# Tuning a minibinder against micrococcal nuclease

The starting design is a 71-residue minibinder with two helices, the first of which lies across a mostly helical surface of its target, a micrococcal nuclease from Bacteroidota.

Target sequence: MNFPKYFYLRLLFVFFLFFRFSENSYSQSKTESVLVTKVSDGDTFWVTYPSGKEEKIRLIGINAPESRKTGKKEVEHFGKEASVFAKQLLFNKRVRLEFDVQKYDRYKRTLAYAYLESGAMVNALLVKEGYAQVATFPPNVRYQELFQKLEREARSAKRGLWK

Starting binder: MSLVERLFEEAERYLRNIMIAIVVKYMNELEEKGISGEEGDEKTDEKFLPVNKVYEPAVIPAKIAITLIYG

The binder's I20 sits among target residues E81, V84, F85 and Y131, with binder V23 and V24 packing alongside. Toward one end of helix 1, E9, R13 and R16 form salt bridges with the target's K128 and E129. Toward the other, N28 and E31 hold target K80. Helix 2 contributes a backbone hydrogen bond between E39 and target R68.

All structures and outcomes here come from computation, with nothing measured at the bench. Each candidate adds a mutation to the best design so far, called the parent, and is compared with it.

1. The binder's M27, in helix 1, just grazes target V84. Does M27Q improve affinity? No, predicted affinity drops sharply. The candidate cannot be placed reliably on the target, so there are no new contacts to read. Methionine may provide hydrophobic packing that polar glutamine cannot, though so light a contact hardly explains the loss.

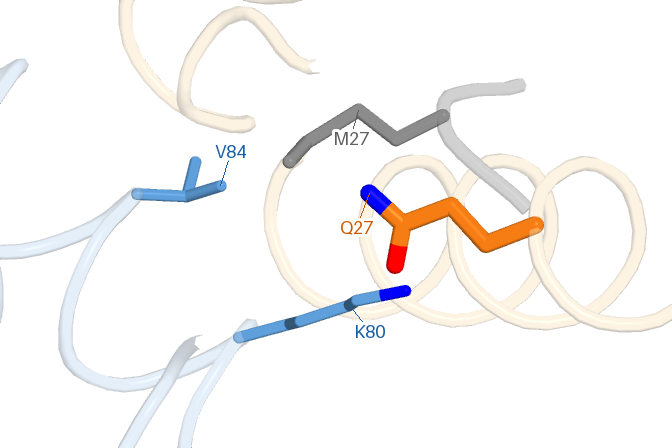
M27Q overlaid on the parent's pose, with the old side chain gray, the new one orange, and target K80 and V84 blue. The close-ups each come from a single predicted structure, whose polar contacts are dashed; the description keeps to bonds found in a majority of the models.

2. The binder's R13 forms a salt bridge with target E129 and leans on target R159, close to the positive charges of that residue and target K128. Would you expect R13E to destabilise the complex? Yes, the complex is predicted to be far less stable. No dependable binding arrangement emerges. Glutamate might suit the positive neighbours, but replacing attraction to E129 with repulsion probably matters more.

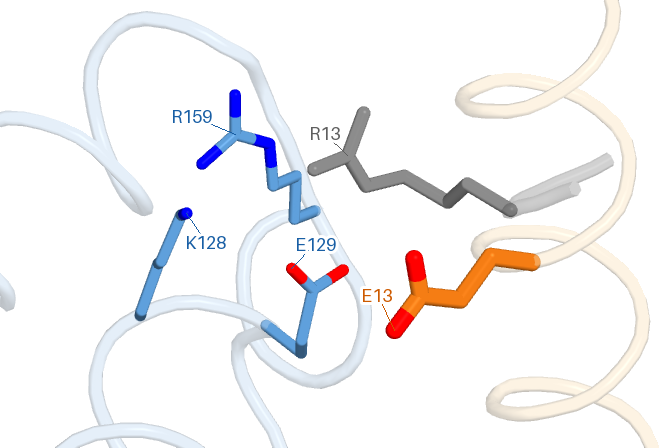
R13E overlaid on the parent's pose, with target K128, E129 and R159.

3. In helix 2, the binder's T44 has no lasting contact with the target. Is the design a worse binder after T44I? No, it is predicted to bind far better, and it becomes the parent. I44 only brushes target K87, but the binder shifts and its F48 now packs against target F91. The more hydrophobic side chain may favor a seating that brings helix 2 into play.

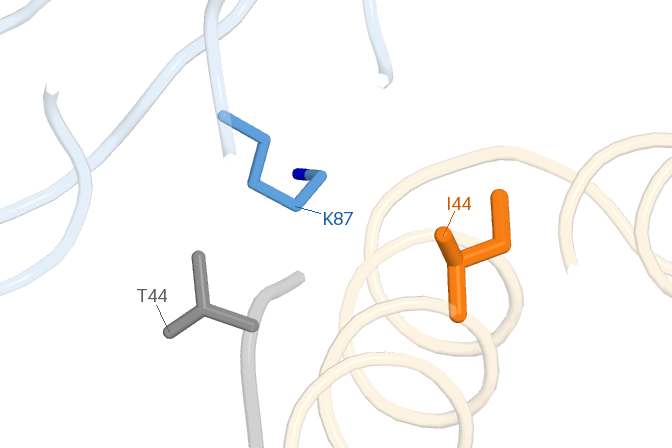
T44I beside target K87, with the previous binder overlaid on the new pose.

4. The binder's T67, near the end of helix 2, also lacks a consistent target partner. Does T67V weaken or strengthen binding? It greatly weakens predicted binding. V67 finds no partner either, yet the binder moves and its F48 loses hold of target K87, Q88 and F91. That lost packing could account for the drop, although the contacts do not show why the binder moves.

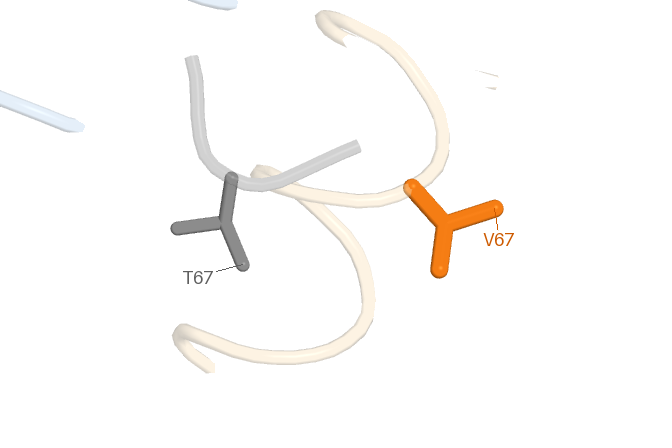
T67V, with the previous binder overlaid on the new pose and no target residue near enough to draw.

5. The binder's P50 sits within helix 2 without engaging the target. Does binding rise after P50K? Yes, predicted binding rises, and P50K joins T44I in the parent. The lysine makes no steady target contact, so the benefit is probably internal. Proline lacks the backbone NH that helices use for hydrogen bonding, and replacing it may steady the helix.

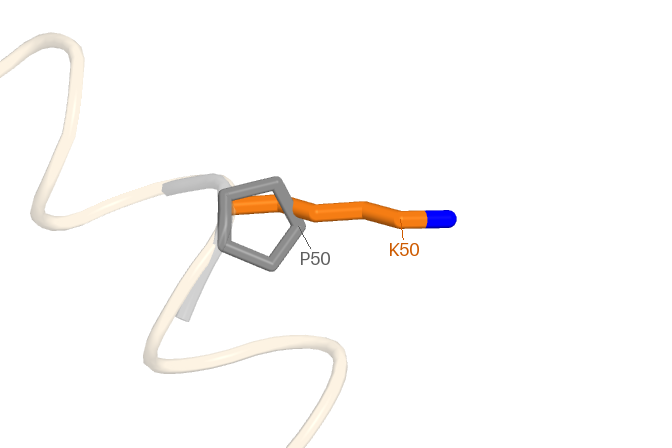
P50K, with no target residue near enough to draw.

6. With P50K in place, the binder's T67 still stays clear of the target. What does T67V do to affinity in this parent? Nothing meaningful; predicted affinity holds steady, and the mutation is left behind. V67 again has no target partner. The earlier penalty seems to depend on the surrounding design, so it is weak evidence that this position needs threonine.

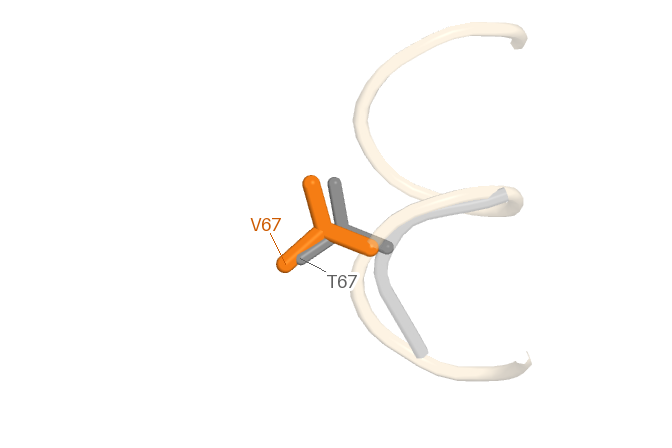
T67V, with no target residue within drawing range.

7. Nearby, the binder's A65 has no regular contact with the target. Can A65L improve affinity? No, computed affinity is about level, and the parent stays. Leucine also fails to engage the target, so its extra hydrophobic surface presumably adds nothing to the interface.

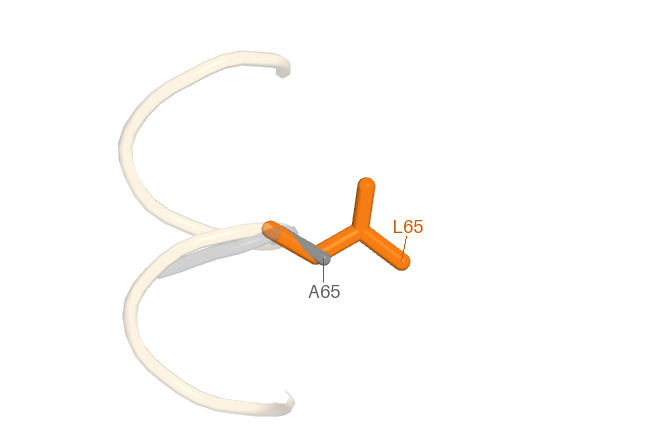
A65L, with no target residue close enough to show.

8. On helix 2, the binder's D45 forms a salt bridge with target K87 and rests against target F91. Would you expect D45W to destabilise the complex? Yes, the modelled complex is much less stable. Tryptophan packs against both K87 and F91, but the salt bridge is gone. A bulky aromatic ring appears to be a poor trade for a negative charge beside this lysine.

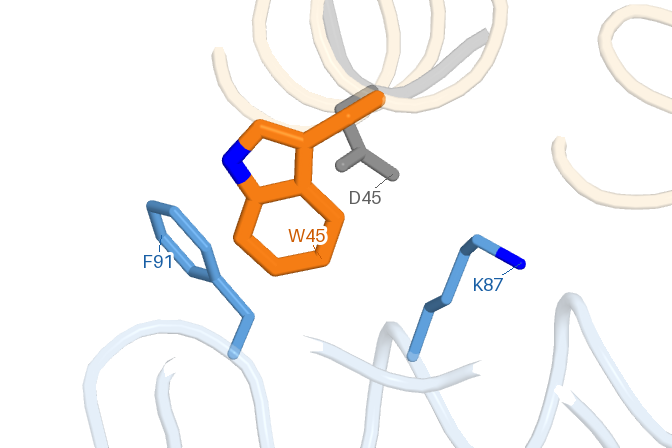
D45W with target K87 and F91.

9. Back in helix 1, the binder's N17 hydrogen-bonds to target Y131. Does N17P make a worse binder than the parent? Yes, it is predicted to bind worse. The hydrogen bond disappears and binder M19 leaves target V84. Binder E9 gains a salt bridge with target K128, while binder R13 packs against target E129 but nears K128's like charge. The lost bond and proline's tendency to distort helices could both contribute.

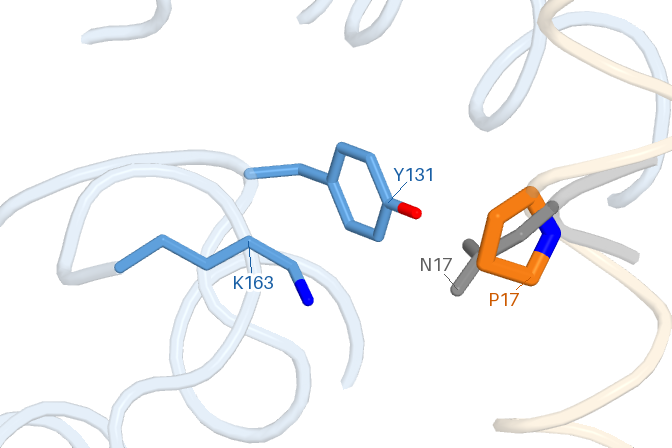
N17P with target Y131 and K163.

10. The binder's F48 nestles against target K87, Q88 and F91. Does F48T weaken or strengthen binding? It weakens computed binding. Threonine keeps only K87, and binder M19 and Y55 come away from target V84 and Q88, respectively. Binder E9 picks up target K128 and binder I44 settles against K87, but these gains apparently cannot replace the ring's broad packing surface.

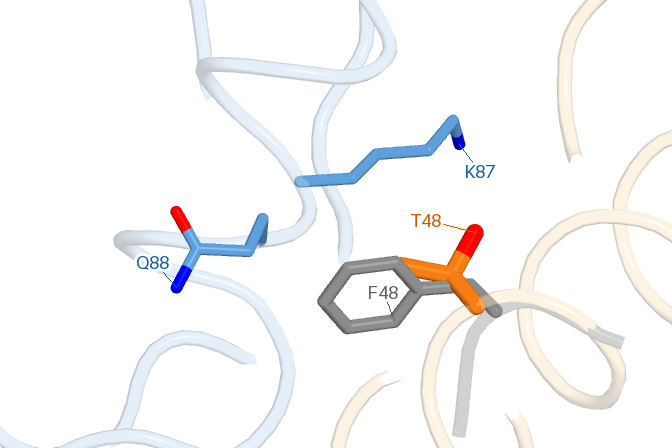
F48T with target K87 and Q88, the previous binder overlaid on the new pose.

11. One helical turn along, the binder's N52 skims target Q88. Does binding rise after N52V? No, predicted binding stays flat, and the parent is kept. Valine meets Q88 just as lightly, while binder F48 gains packing on target V84 and binder M19 and E56 lose their contacts with target V84 and K93. These changes may roughly cancel.

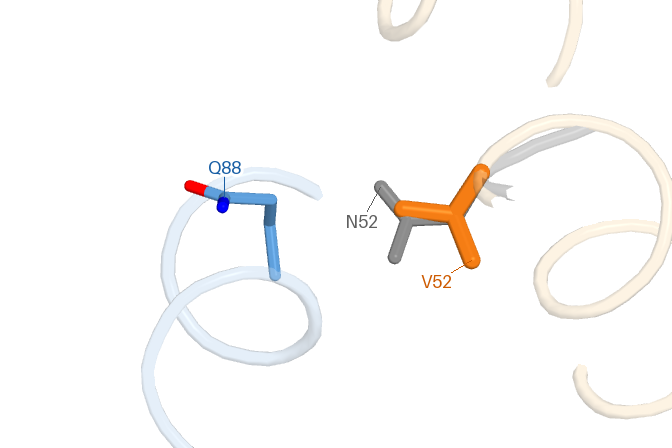
N52V with target Q88.

12. The binder's I20 is tucked among target E81, V84, F85 and Y131. What does I20K do to affinity? It lowers predicted affinity a great deal. Lysine keeps much of the packing and hydrogen-bonds to Y131, but loses F85. Binder R16 trades its salt bridge with target E129 for contact with target Q88, and binder N17 and M19 release Y131 and V84. This largely hydrophobic patch probably accommodates a charge poorly, even with E81 nearby.

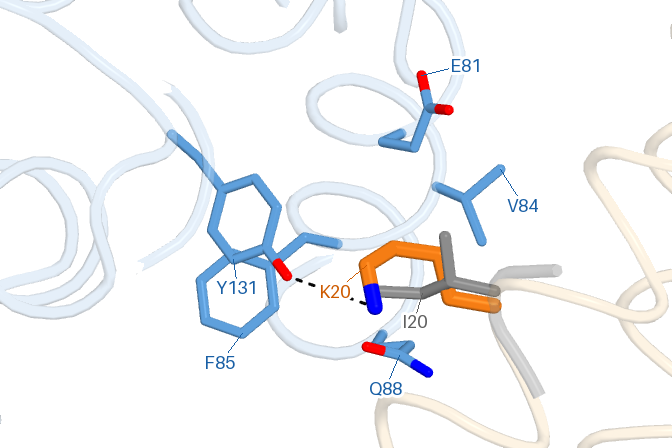
I20K with target E81, V84, F85, Q88 and Y131.

13. Early in helix 2, the binder's D41 forms salt bridges with target K38 and R68. Would you expect D41N to destabilise the complex? No, predicted stability stays about the same, and the parent stands. Neutral asparagine gives up the bridges and only grazes R68. Those charge pairs may be worth little, as is common where water competes for them.

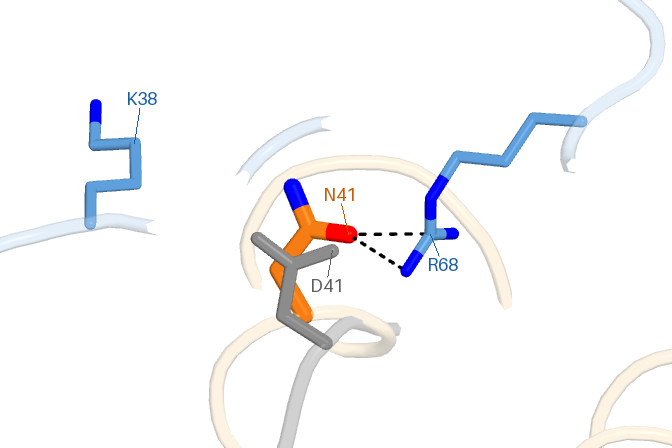
D41N with target K38 and R68.

14. Late in helix 1, the binder's E31 makes a salt bridge with target K80. Is the design a worse binder after E31D? No, it is expected to bind about the same, so E31 stays. The shorter aspartate keeps the bridge, perhaps because the long, flexible lysine can adjust to it.

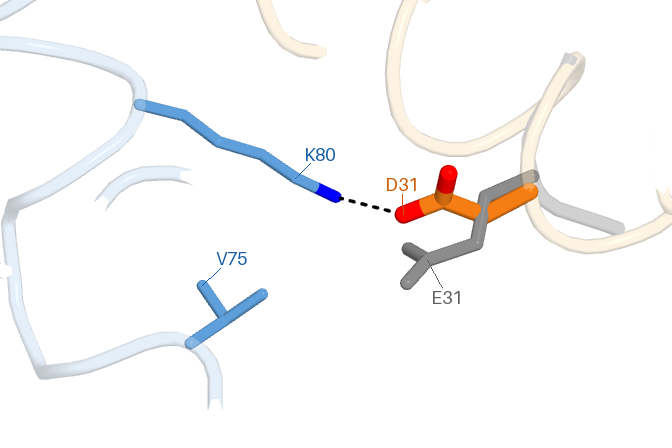
E31D with target V75 and K80.

15. The parent therefore still pairs its E31 with target K80. Does E31L weaken or strengthen binding? Neither; modelled binding is steady, and the parent is unchanged. Leucine loses the bridge and makes only glancing contact with K80. Since both aspartate and leucine are tolerated, the charge here seems dispensable.

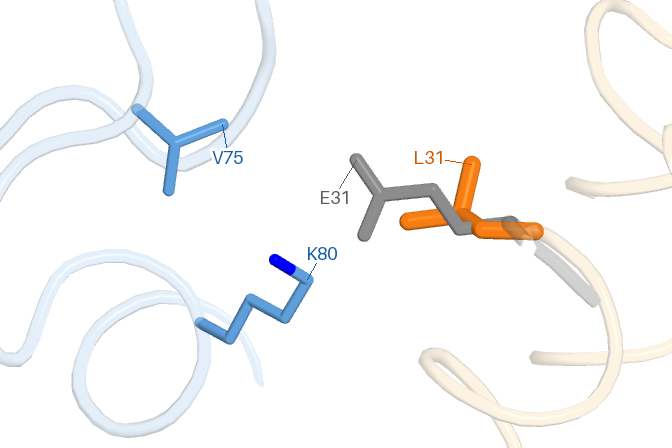
E31L with target V75 and K80.

16. The binder's N28 hydrogen-bonds to that same target K80. Does binding rise after N28R? No, predicted binding stays flat, and the mutation is not kept. Arginine hydrogen-bonds to target H77, lies against K80 and forms a salt bridge with target E81, while binder E9 pairs with target K128. The cost of ordering a long, positive side chain beside a lysine may offset these gains.

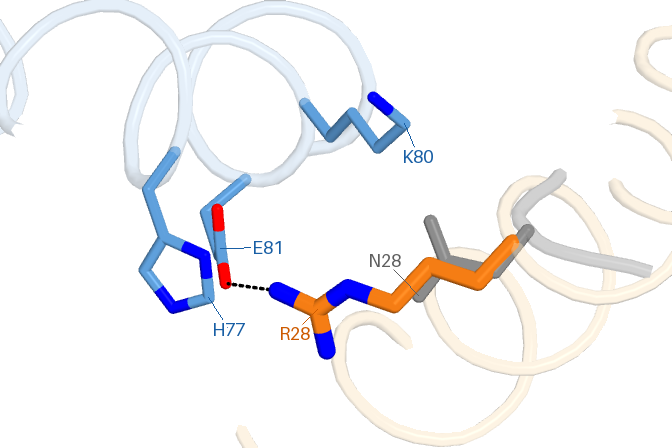
N28R with target H77, K80 and E81.

17. The binder's D41 still bridges target K38 and R68. What does D41E do to affinity? Computed affinity hardly moves, and D41 stays. Glutamate keeps the bridge to R68 but drops K38, and binder E9 pairs with target K128. As with D41N, the exact charge pairing here appears to matter little.

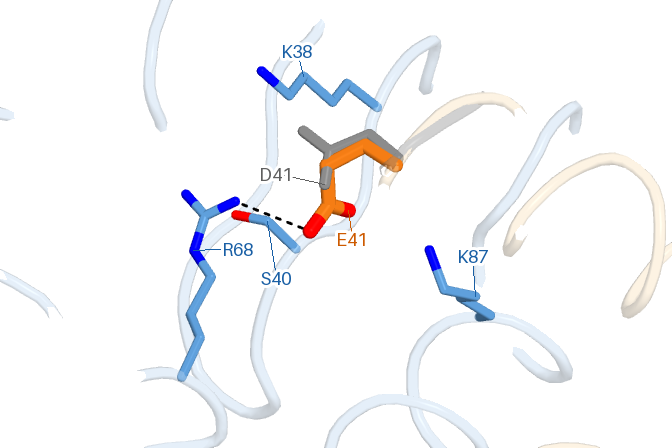
D41E with target K38, S40, R68 and K87.

18. The binder's P61 lies in helix 2 with no persistent target contact. Does P61A improve affinity? Yes, predicted affinity improves, and the mutation is carried forward. Alanine does not engage the target either, but binder E9 gains a salt bridge with target K128 and binder R16 packs against target E129. The E9 bridge also appears in candidates that do not improve, so a more regular helix 2 is the likelier explanation.

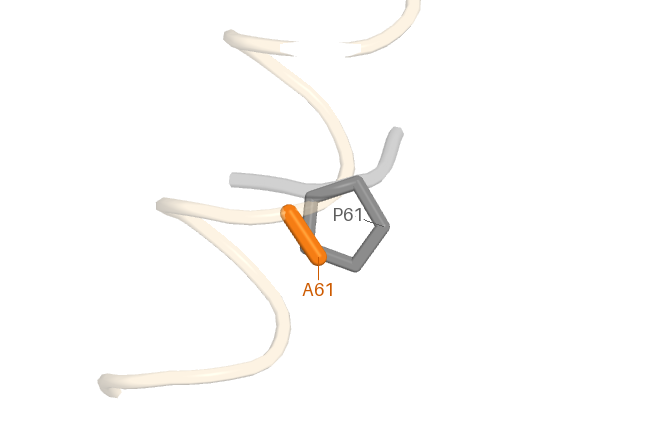
P61A, with no target residue near enough to draw.

The best design overall is T44I+P50K+P61A. It is predicted to bind far better than the start, through a confidently modelled interface that uses both helices.

Final binder: MSLVERLFEEAERYLRNIMIAIVVKYMNELEEKGISGEEGDEKIDEKFLKVNKVYEPAVIAAKIAITLIYG

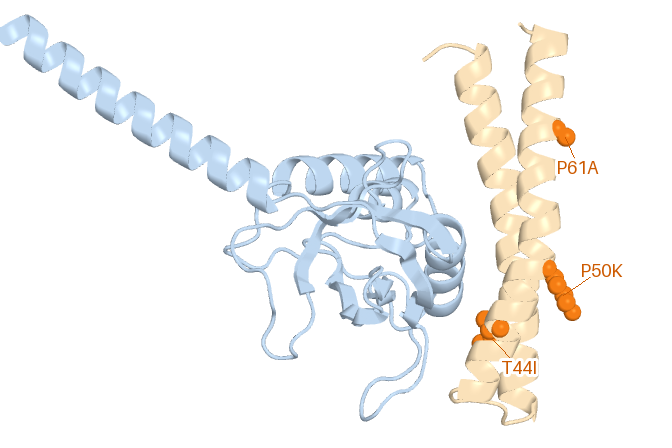
The whole final complex, with the target pale blue, the binder pale orange, and the side chains of T44I+P50K+P61A as orange spheres.

So what does this target want from a binder? On helix 1, the predictions favor a hydrophobic side chain at position 20 against target V84, F85 and Y131, a positive one at 13 facing target E129, and methionine over glutamine at 27. On helix 2, they favor an acidic residue at 45 for target K87 and a broad aromatic ring at 48 for target K87, Q88 and F91. Supporting positions count too: isoleucine at 44 and helix-friendly replacements for the prolines at 50 and 61 all improve predicted binding with little or no target contact of their own.

Binder positions 28, 31, 41, 52 and 65 tolerate the mutations tried without a predicted gain, and the effect of valine at 67 varies with the parent. The predictions argue against reversing the charge at 13, putting proline at 17, adding a positive charge at 20, trading the acid at 45 for bulk, or shrinking the side chain at 48.